Q: The target is a bacterial spore coat protein U domain-containing protein, and the binder is a nanobody, numbered sequentially.
Target: MHARKSLLALLTTAALSAAGAAHAGPPVAITIKNLGTADAAYSIVGSNETSTYANATPKPAASVPPGATNTYSVQSTISPDVNYAVVRYKIGNKTCVFNTNYVNGYTSGGIKVPSWNKSYTASGGATCTATITSTNISTHAWAVEFTIK
Starting nanobody: QVQLVETGGGLVQTGGSLRLSCKASGRTSSIYAVGWFRQAPGKERDFVAKINWSSGSTTYADSVKGRFTISRDNASNMVYLLMNNLKPEDTAVYYCAAKLKFLKRFSGLQFYVYWGQGTQVTVSS

In silico complex, binder last:
Amino acid sequence: MHARKSLLALLTTAALSAAGAAHAGPPVAITIKNLGTADAAYSIVGSNETSTYANATPKPAASVPPGATNTYSVQSTISPDVNYAVVRYKIGNKTCVFNTNYVNGYTSGGIKVPSWNKSYTASGGATCTATITSTNISTHAWAVEFTIK
Amino acid sequence: QVQLVETGGGLVQTGGSLRLSCKASGRTSSIYAVGWFRQAPGKERDFVAKINWSSGSTTYADSVKGRFTISRDNASNMVYLLMNNLKPEDTAVYYCAAKLKFLKRFSGLQFYVYWGQGTQVTVSS
């Protein structure tokens, strides 16, 4: 009888794959909708936009035709209590910079409370909207719709 | 990630002075502002002072204006709270906390996402 002890070497590789997930915040599903009459270009200017792109799956489309949408998910690994996306879209000079975030932060009473937030900056005559379309009570994952016109 | 460590707490007499320090480490380029907060026994956690990471602009709670000074050493990533003319009502655990750049337009304690463990300040009468 040949007793082979080669199976002991296979048990060391599974522990590394979980570390990123332990630091991940809840994901956000982003839908961008172009309500304008020309293509909306996705662009990256600041460090938060760079980090958003790195954390996006699939990557945001470079261009969104008039009337079209583009959907992607963003998930950071900086903390279980935080996730965010900052995304910039341009139609010519019209610019929308959108921010959405999840923060599980302390109240003044010392208790952590989750919040889902949105904002935008409009310039060049852009019309921008940001709407949180759903939140998951169990996972804290959320969805948002951004529009540019 | 950002880590924050407070030092410099202790016991001091009324009218005395103390300087708190906060060492920021890790991804400090993501920081928008560092604030000092305090919590006295049985009370809520209150804002004391903040400093903007890039501009150095400062903001103070009314109860500490003229007595406390927040400052930053850019080279060391240290934030200081110099506390002069201390009063018994300044007795609290003092925390430093960081607000990240993507949260700059959101106000309130809940948007400070990194916290130190706190340092005790006790002002005796």
How does it sit?

A: Every structure and outcome here is computed, not measured. CDR3 lies across the target's strands: binder Phe102 rests on target Val82, Tyr84 and Asn101, Leu103 on Asn101 and Val103, and Phe106 and Phe111 on Asn117. The binder's framework also contributes, with Glu44 and Arg45 hydrogen-bonding to target Ser108, and Trp115 against target Tyr106.

Q: What does Leu100→Gly + Phe111→Tyr do to the nanobody?

A: This variant is predicted to bind more weakly. Tyr111 hydrogen-bonds to target Asn117 where phenylalanine packed, while Gly100 loses a faint contact with target Ile78. Glycine may also loosen the loop.

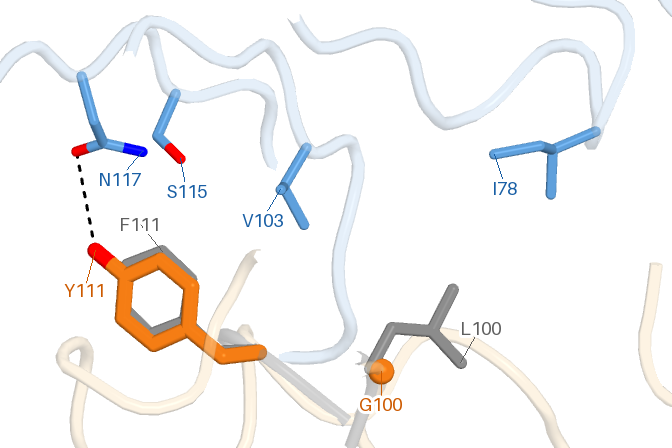
Leu100→Gly and Phe111→Tyr near target Ile78 and Asn117, with old side chains gray, new ones orange and target residues blue. These views use one predicted model apiece and draw its polar contacts as dashes; the text goes by what most predictions agree on, which may be fewer bonds.

Q: And Leu103→Val + Val113→Ile?

A: The pair is predicted to destabilize the complex greatly, leaving no reliable placement. Both original residues lean on target Val103, so even modest reshaping may spoil their shared fit.

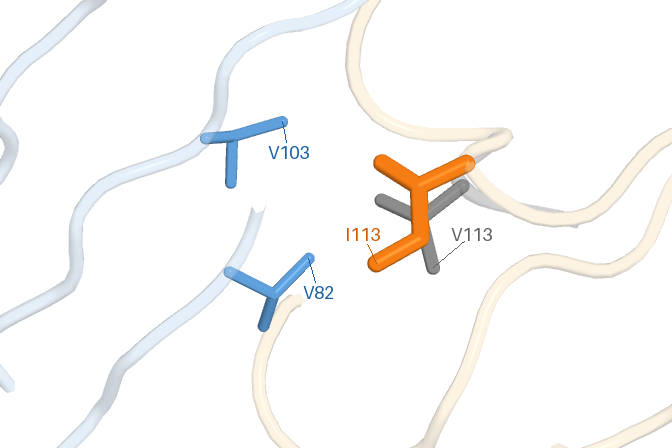
Val113→Ile by target Val82 and Val103, overlaid on the earlier pose.

Q: What about Arg105→Ile + Phe106→Leu + Phe111→Tyr?

A: Weaker binding is predicted. Arginine's hydrogen bonds to target Thr121 and the Tyr120 backbone vanish, and isoleucine only grazes Ser119. Leu106 still meets target Asn117, while Tyr111 packs against target Val103 instead.

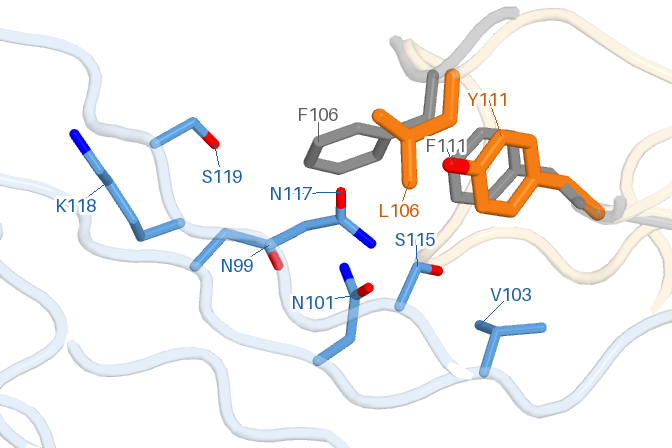
Phe106→Leu and Phe111→Tyr near target Val103 and Asn117.

Q: How does Phe102→Leu + Arg105→Gly + Phe111→Val fare?

A: It is predicted to bind much more weakly, and its position becomes uncertain. Removing the rings that cover target Val82, Tyr84 and Asn117, along with arginine's hydrogen bonds, may leave too little support.

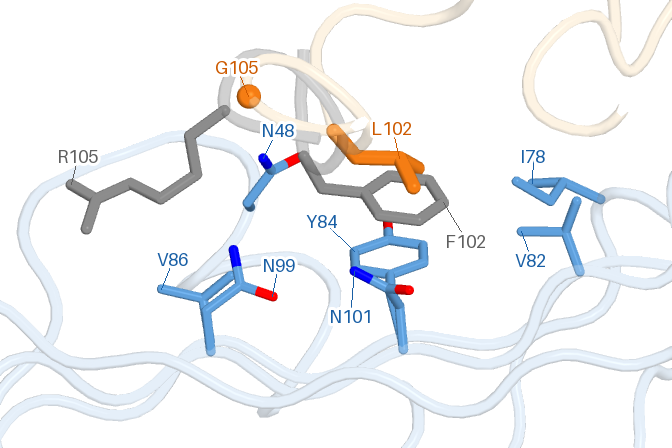
Phe102→Leu and Arg105→Gly near target Val82, Tyr84 and Asn99.

Q: And Arg105→Gly + Phe106→Ile + Phe111→Leu?

A: These changes are predicted to destabilize the complex. Neither Gly105 nor Ile106 keeps a steady contact, and Leu111 settles against target Val103, so none of the three holds target Asn117.

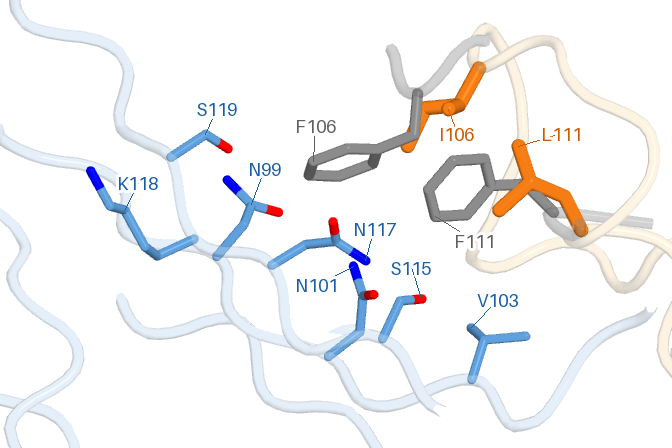
Phe106→Ile and Phe111→Leu near target Val103 and Asn117.

Q: What happens with Leu109→Trp + Val113→Trp?

A: Predicted binding is far weaker, with no dependable pose. Leucine lay along target residues 106–108, and valine against target Val82 and Val103. Two bulky indole rings may not fit there.

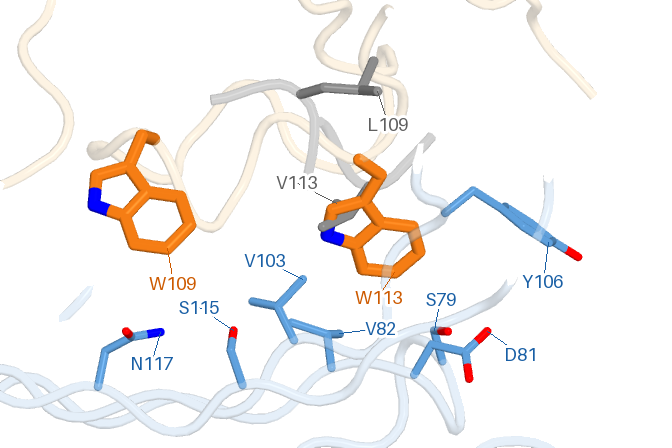
Leu109→Trp and Val113→Trp near target Val82, Val103 and Tyr106.

Q: And Leu100→Lys + Leu103→Ile?

A: The variant is predicted to bind much more weakly and cannot be placed confidently. Lysine brings charge near the nonpolar target Ile78, and isoleucine's earlier branch may sit poorly on target Asn101 and Val103. Either could matter.

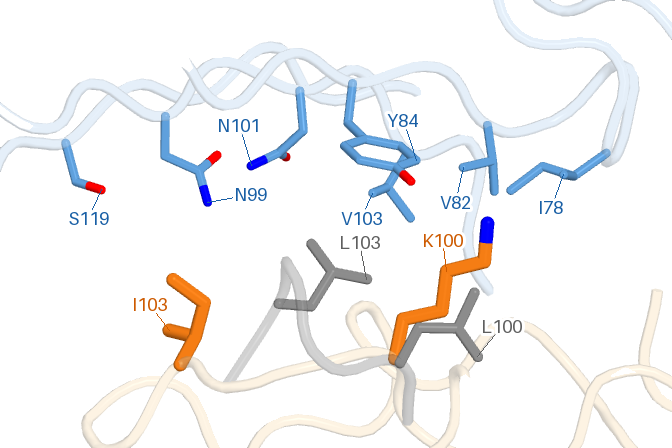
Leu100→Lys and Leu103→Ile near target Ile78, Asn101 and Val103, overlaid on the earlier pose.

Q: What about Phe102→Tyr + Phe106→His + Leu109→Ile?

A: They are predicted to destabilize the complex severely, and no convincing arrangement emerges. The rings that met target Tyr84 and Asn117 become more polar, possibly hindering burial, while the side chain against target Tyr106 changes shape.

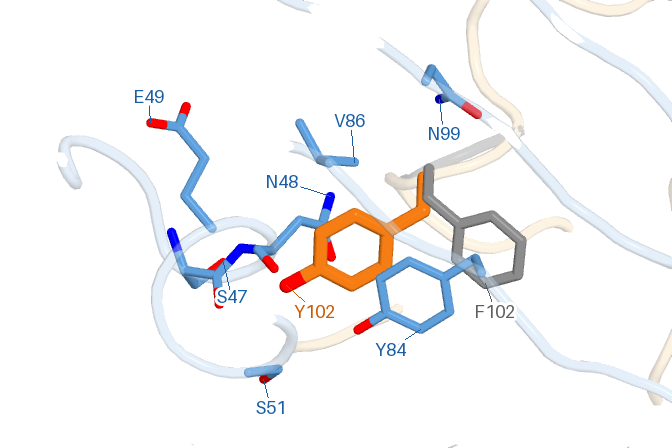
Phe102→Tyr near target Asn48, Tyr84 and Asn99, overlaid on the earlier pose.

Q: How does Phe102→Ile + Arg105→Ile + Val113→Met do?

A: It is predicted to bind more tightly and becomes the working design. Ile102 keeps target Val82 and Tyr84, Ile105 trades hydrogen bonds for packing against target Asn99, and the longer Met113 reaches target Asp81 while retaining Val103. Binder Phe106 gains target Asn99 and Asn101, and binder Lys101's backbone hydrogen-bonds to target Asn48. The loop may seat better overall, but no single change can claim the credit: Ile105 also appeared in a weaker variant.

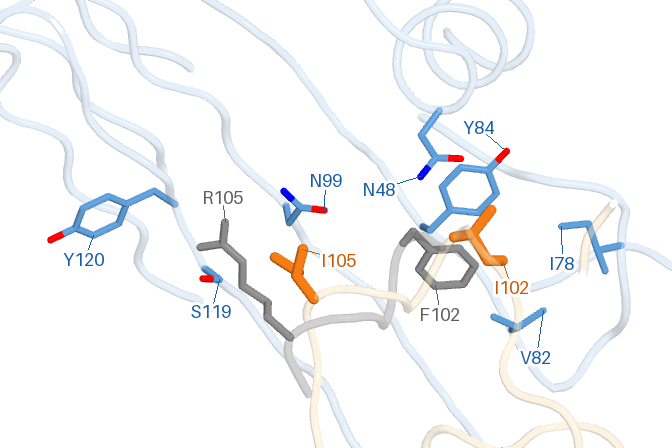
Phe102→Ile and Arg105→Ile near target Val82, Tyr84 and Asn99.

Q: From there, what about Ile102→Leu + Ile105→Leu + Phe106→Met?

A: Much weaker binding is predicted. Leu102 loses target Val82, and Leu105 leaves target Asn99. Phe106 spanned target Asn99, Asn101 and residues 117–119, whereas methionine holds only Asn117, suggesting that a flat ring suits this surface. The hydrogen bond to target Asn48 also disappears.

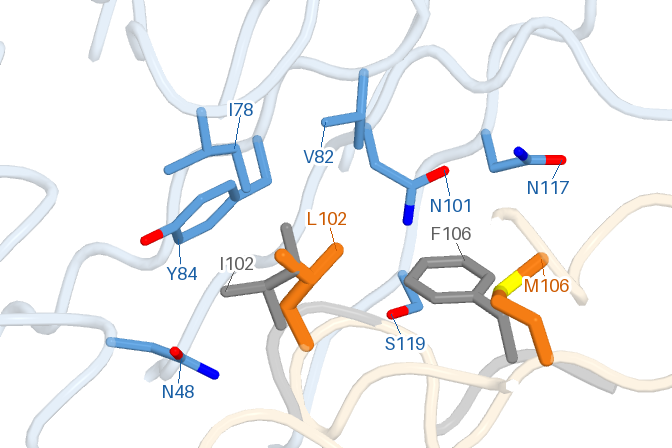
Ile102→Leu and Phe106→Met near target Val82, Tyr84 and Asn117.

Q: And Ile102→Leu + Phe106→Val?

A: This is predicted to destabilize the complex greatly. The nanobody shifts, with Val106 landing on target Tyr84 and Leu102 just brushing target Ile78 and Ser79. Contacts with target Asn48, Tyr106 and Ser108 are lost too, as though an anchor had gone.

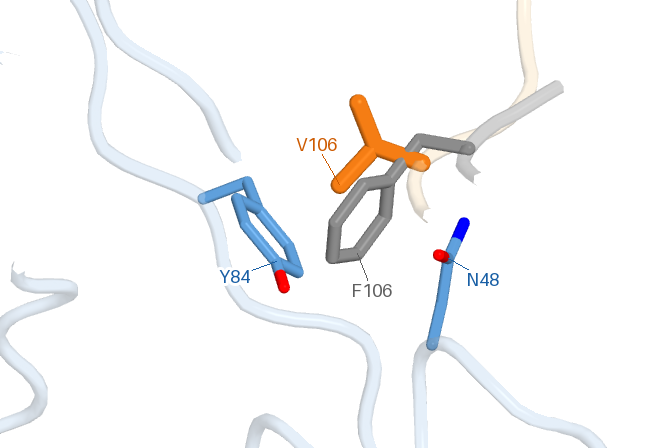
Phe106→Val near target Asn48 and Tyr84, with the earlier binder overlaid on the new pose.

Q: What does Lys101→Thr + Leu103→Gly do?

A: The variant is predicted to bind far more weakly. Thr101 loses the backbone hydrogen bond to target Asn48, and glycine has no side chain to cover target Asn101 and Val103. Binder Phe106 also slips off target Asn101, hinting that Leu103 supports its neighbors.

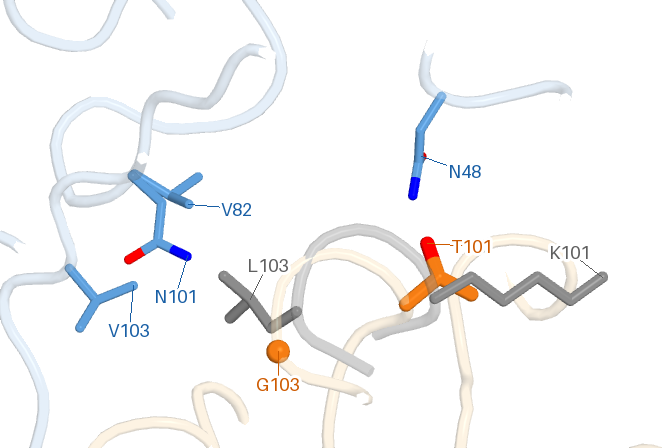
Lys101→Thr and Leu103→Gly near target Asn48, Asn101 and Val103.

Q: And Ile105→Gly + Phe106→Tyr + Met113→Ala?

A: Predicted binding is much weaker. Binder Tyr106 hydrogen-bonds to target Asn101 but covers less of the strands, Gly105 leaves target Asn99, and Ala113 scarcely reaches target Asp81 and Val82. Despite new contacts elsewhere, the lost packing and the missing bond to target Asn48 seem to dominate.

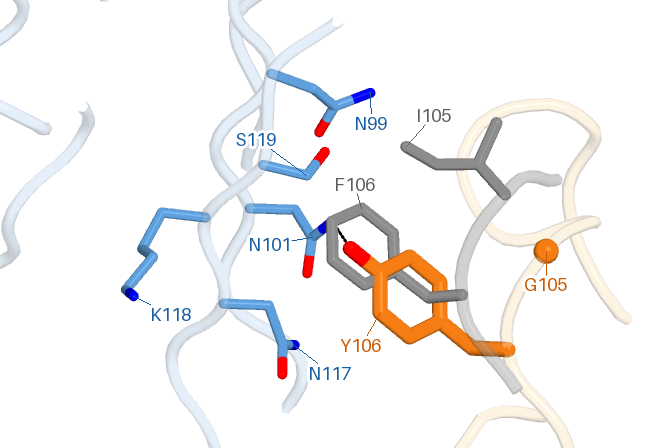
Ile105→Gly and Phe106→Tyr near target Asn99, Asn101 and Asn117.

Q: How about Ile102→Tyr + Gly108→Ser + Met113→Val?

A: They are predicted to destabilize the complex sharply, leaving the pose unresolved. Tyrosine may fit poorly against target Val82 and Tyr84, and valine may fall short of target Asp81. Binder Gly108 had no lasting contact, though it could help the loop turn.

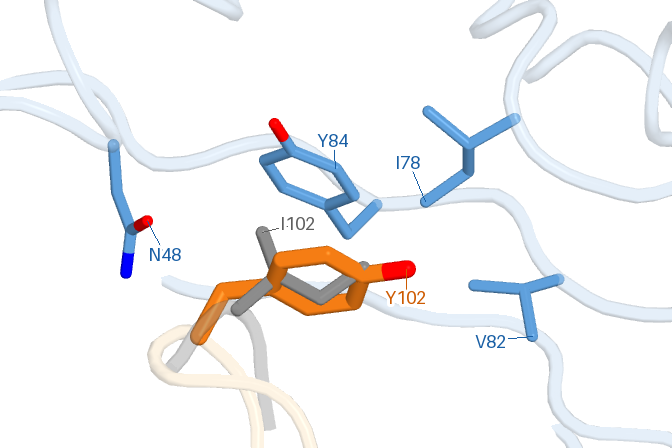
Ile102→Tyr near target Val82 and Tyr84.

Q: And Leu103→Gln + Phe111→Val + Tyr114→Phe?

A: This variant is predicted to bind far more weakly, without a trustworthy placement. Leu103 and Phe111 both covered target Val103, which a polar amide and a small valine probably do less well. Tyr114 only skimmed target Ile78.

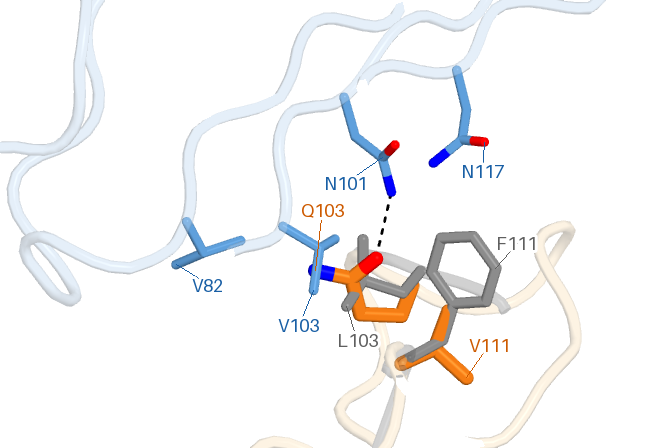
Leu103→Gln and Phe111→Val near target Asn101, Val103 and Asn117.

Q: What about Lys104→Met + Ile105→Val?

A: The pair is predicted to bind more tightly and becomes the working design. Val105 keeps the packing against target Asn99, and Met104 lightly touches target Asn48 where lysine had no stable contact. Such small contact differences do not clearly explain the gain.

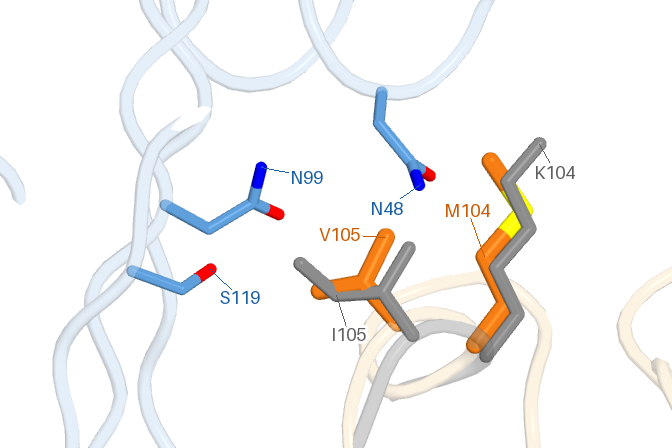
Lys104→Met and Ile105→Val near target Asn48, Asn99 and Ser119.

Q: Which design comes out best?

A: That one, carrying Phe102→Ile + Lys104→Met + Arg105→Val + Val113→Met. It is predicted to bind much more tightly than the start, with a confidently modelled interface.
Final nanobody: QVQLVETGGGLVQTGGSLRLSCKASGRTSSIYAVGWFRQAPGKERDFVAKINWSSGSTTYADSVKGRFTISRDNASNMVYLLMNNLKPEDTAVYYCAAKLKILMVFSGLQFYMYWGQGTQVTVSS

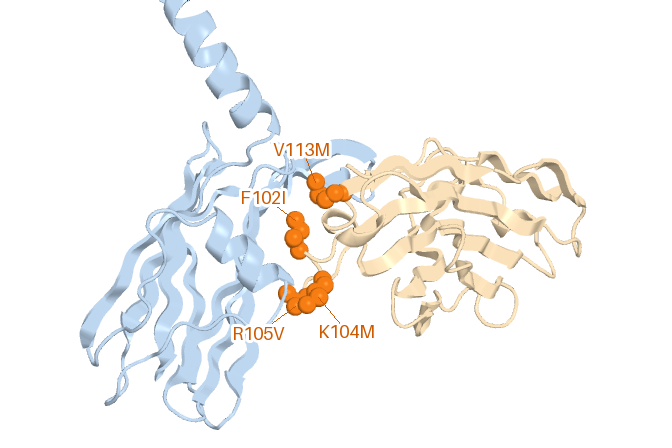
The final complex, with the target pale blue, the nanobody pale orange and side chains differing from the start as orange spheres.

Q: What does this target want from a binder?

A: The predictions favor closely fitted nonpolar side chains across its strands, even over its asparagines. That means binder Ile102 on target Val82 and Tyr84, Leu103 on target Asn101 and Val103, and a compact, branched residue at 105 against target Asn99. Phenylalanine suits binder 106, spanning target Asn99, Asn101 and residues 117–119, and binder 111, bridging target Val103 and Asn117. Binder Met113 supplies reach to target Asp81, Leu109 covers target Tyr106, and hydrogen bonds to target Asn48 and Ser108 hold the edges.

The predictions disfavor replacing binder Leu103, Phe106, Leu109 or Phe111, placing leucine or tyrosine at 102, cutting side chains back to glycine, and pairing tryptophans at 109 and 113. Since every variant combines changes, these preferences are inferences from patterns, not isolated effects.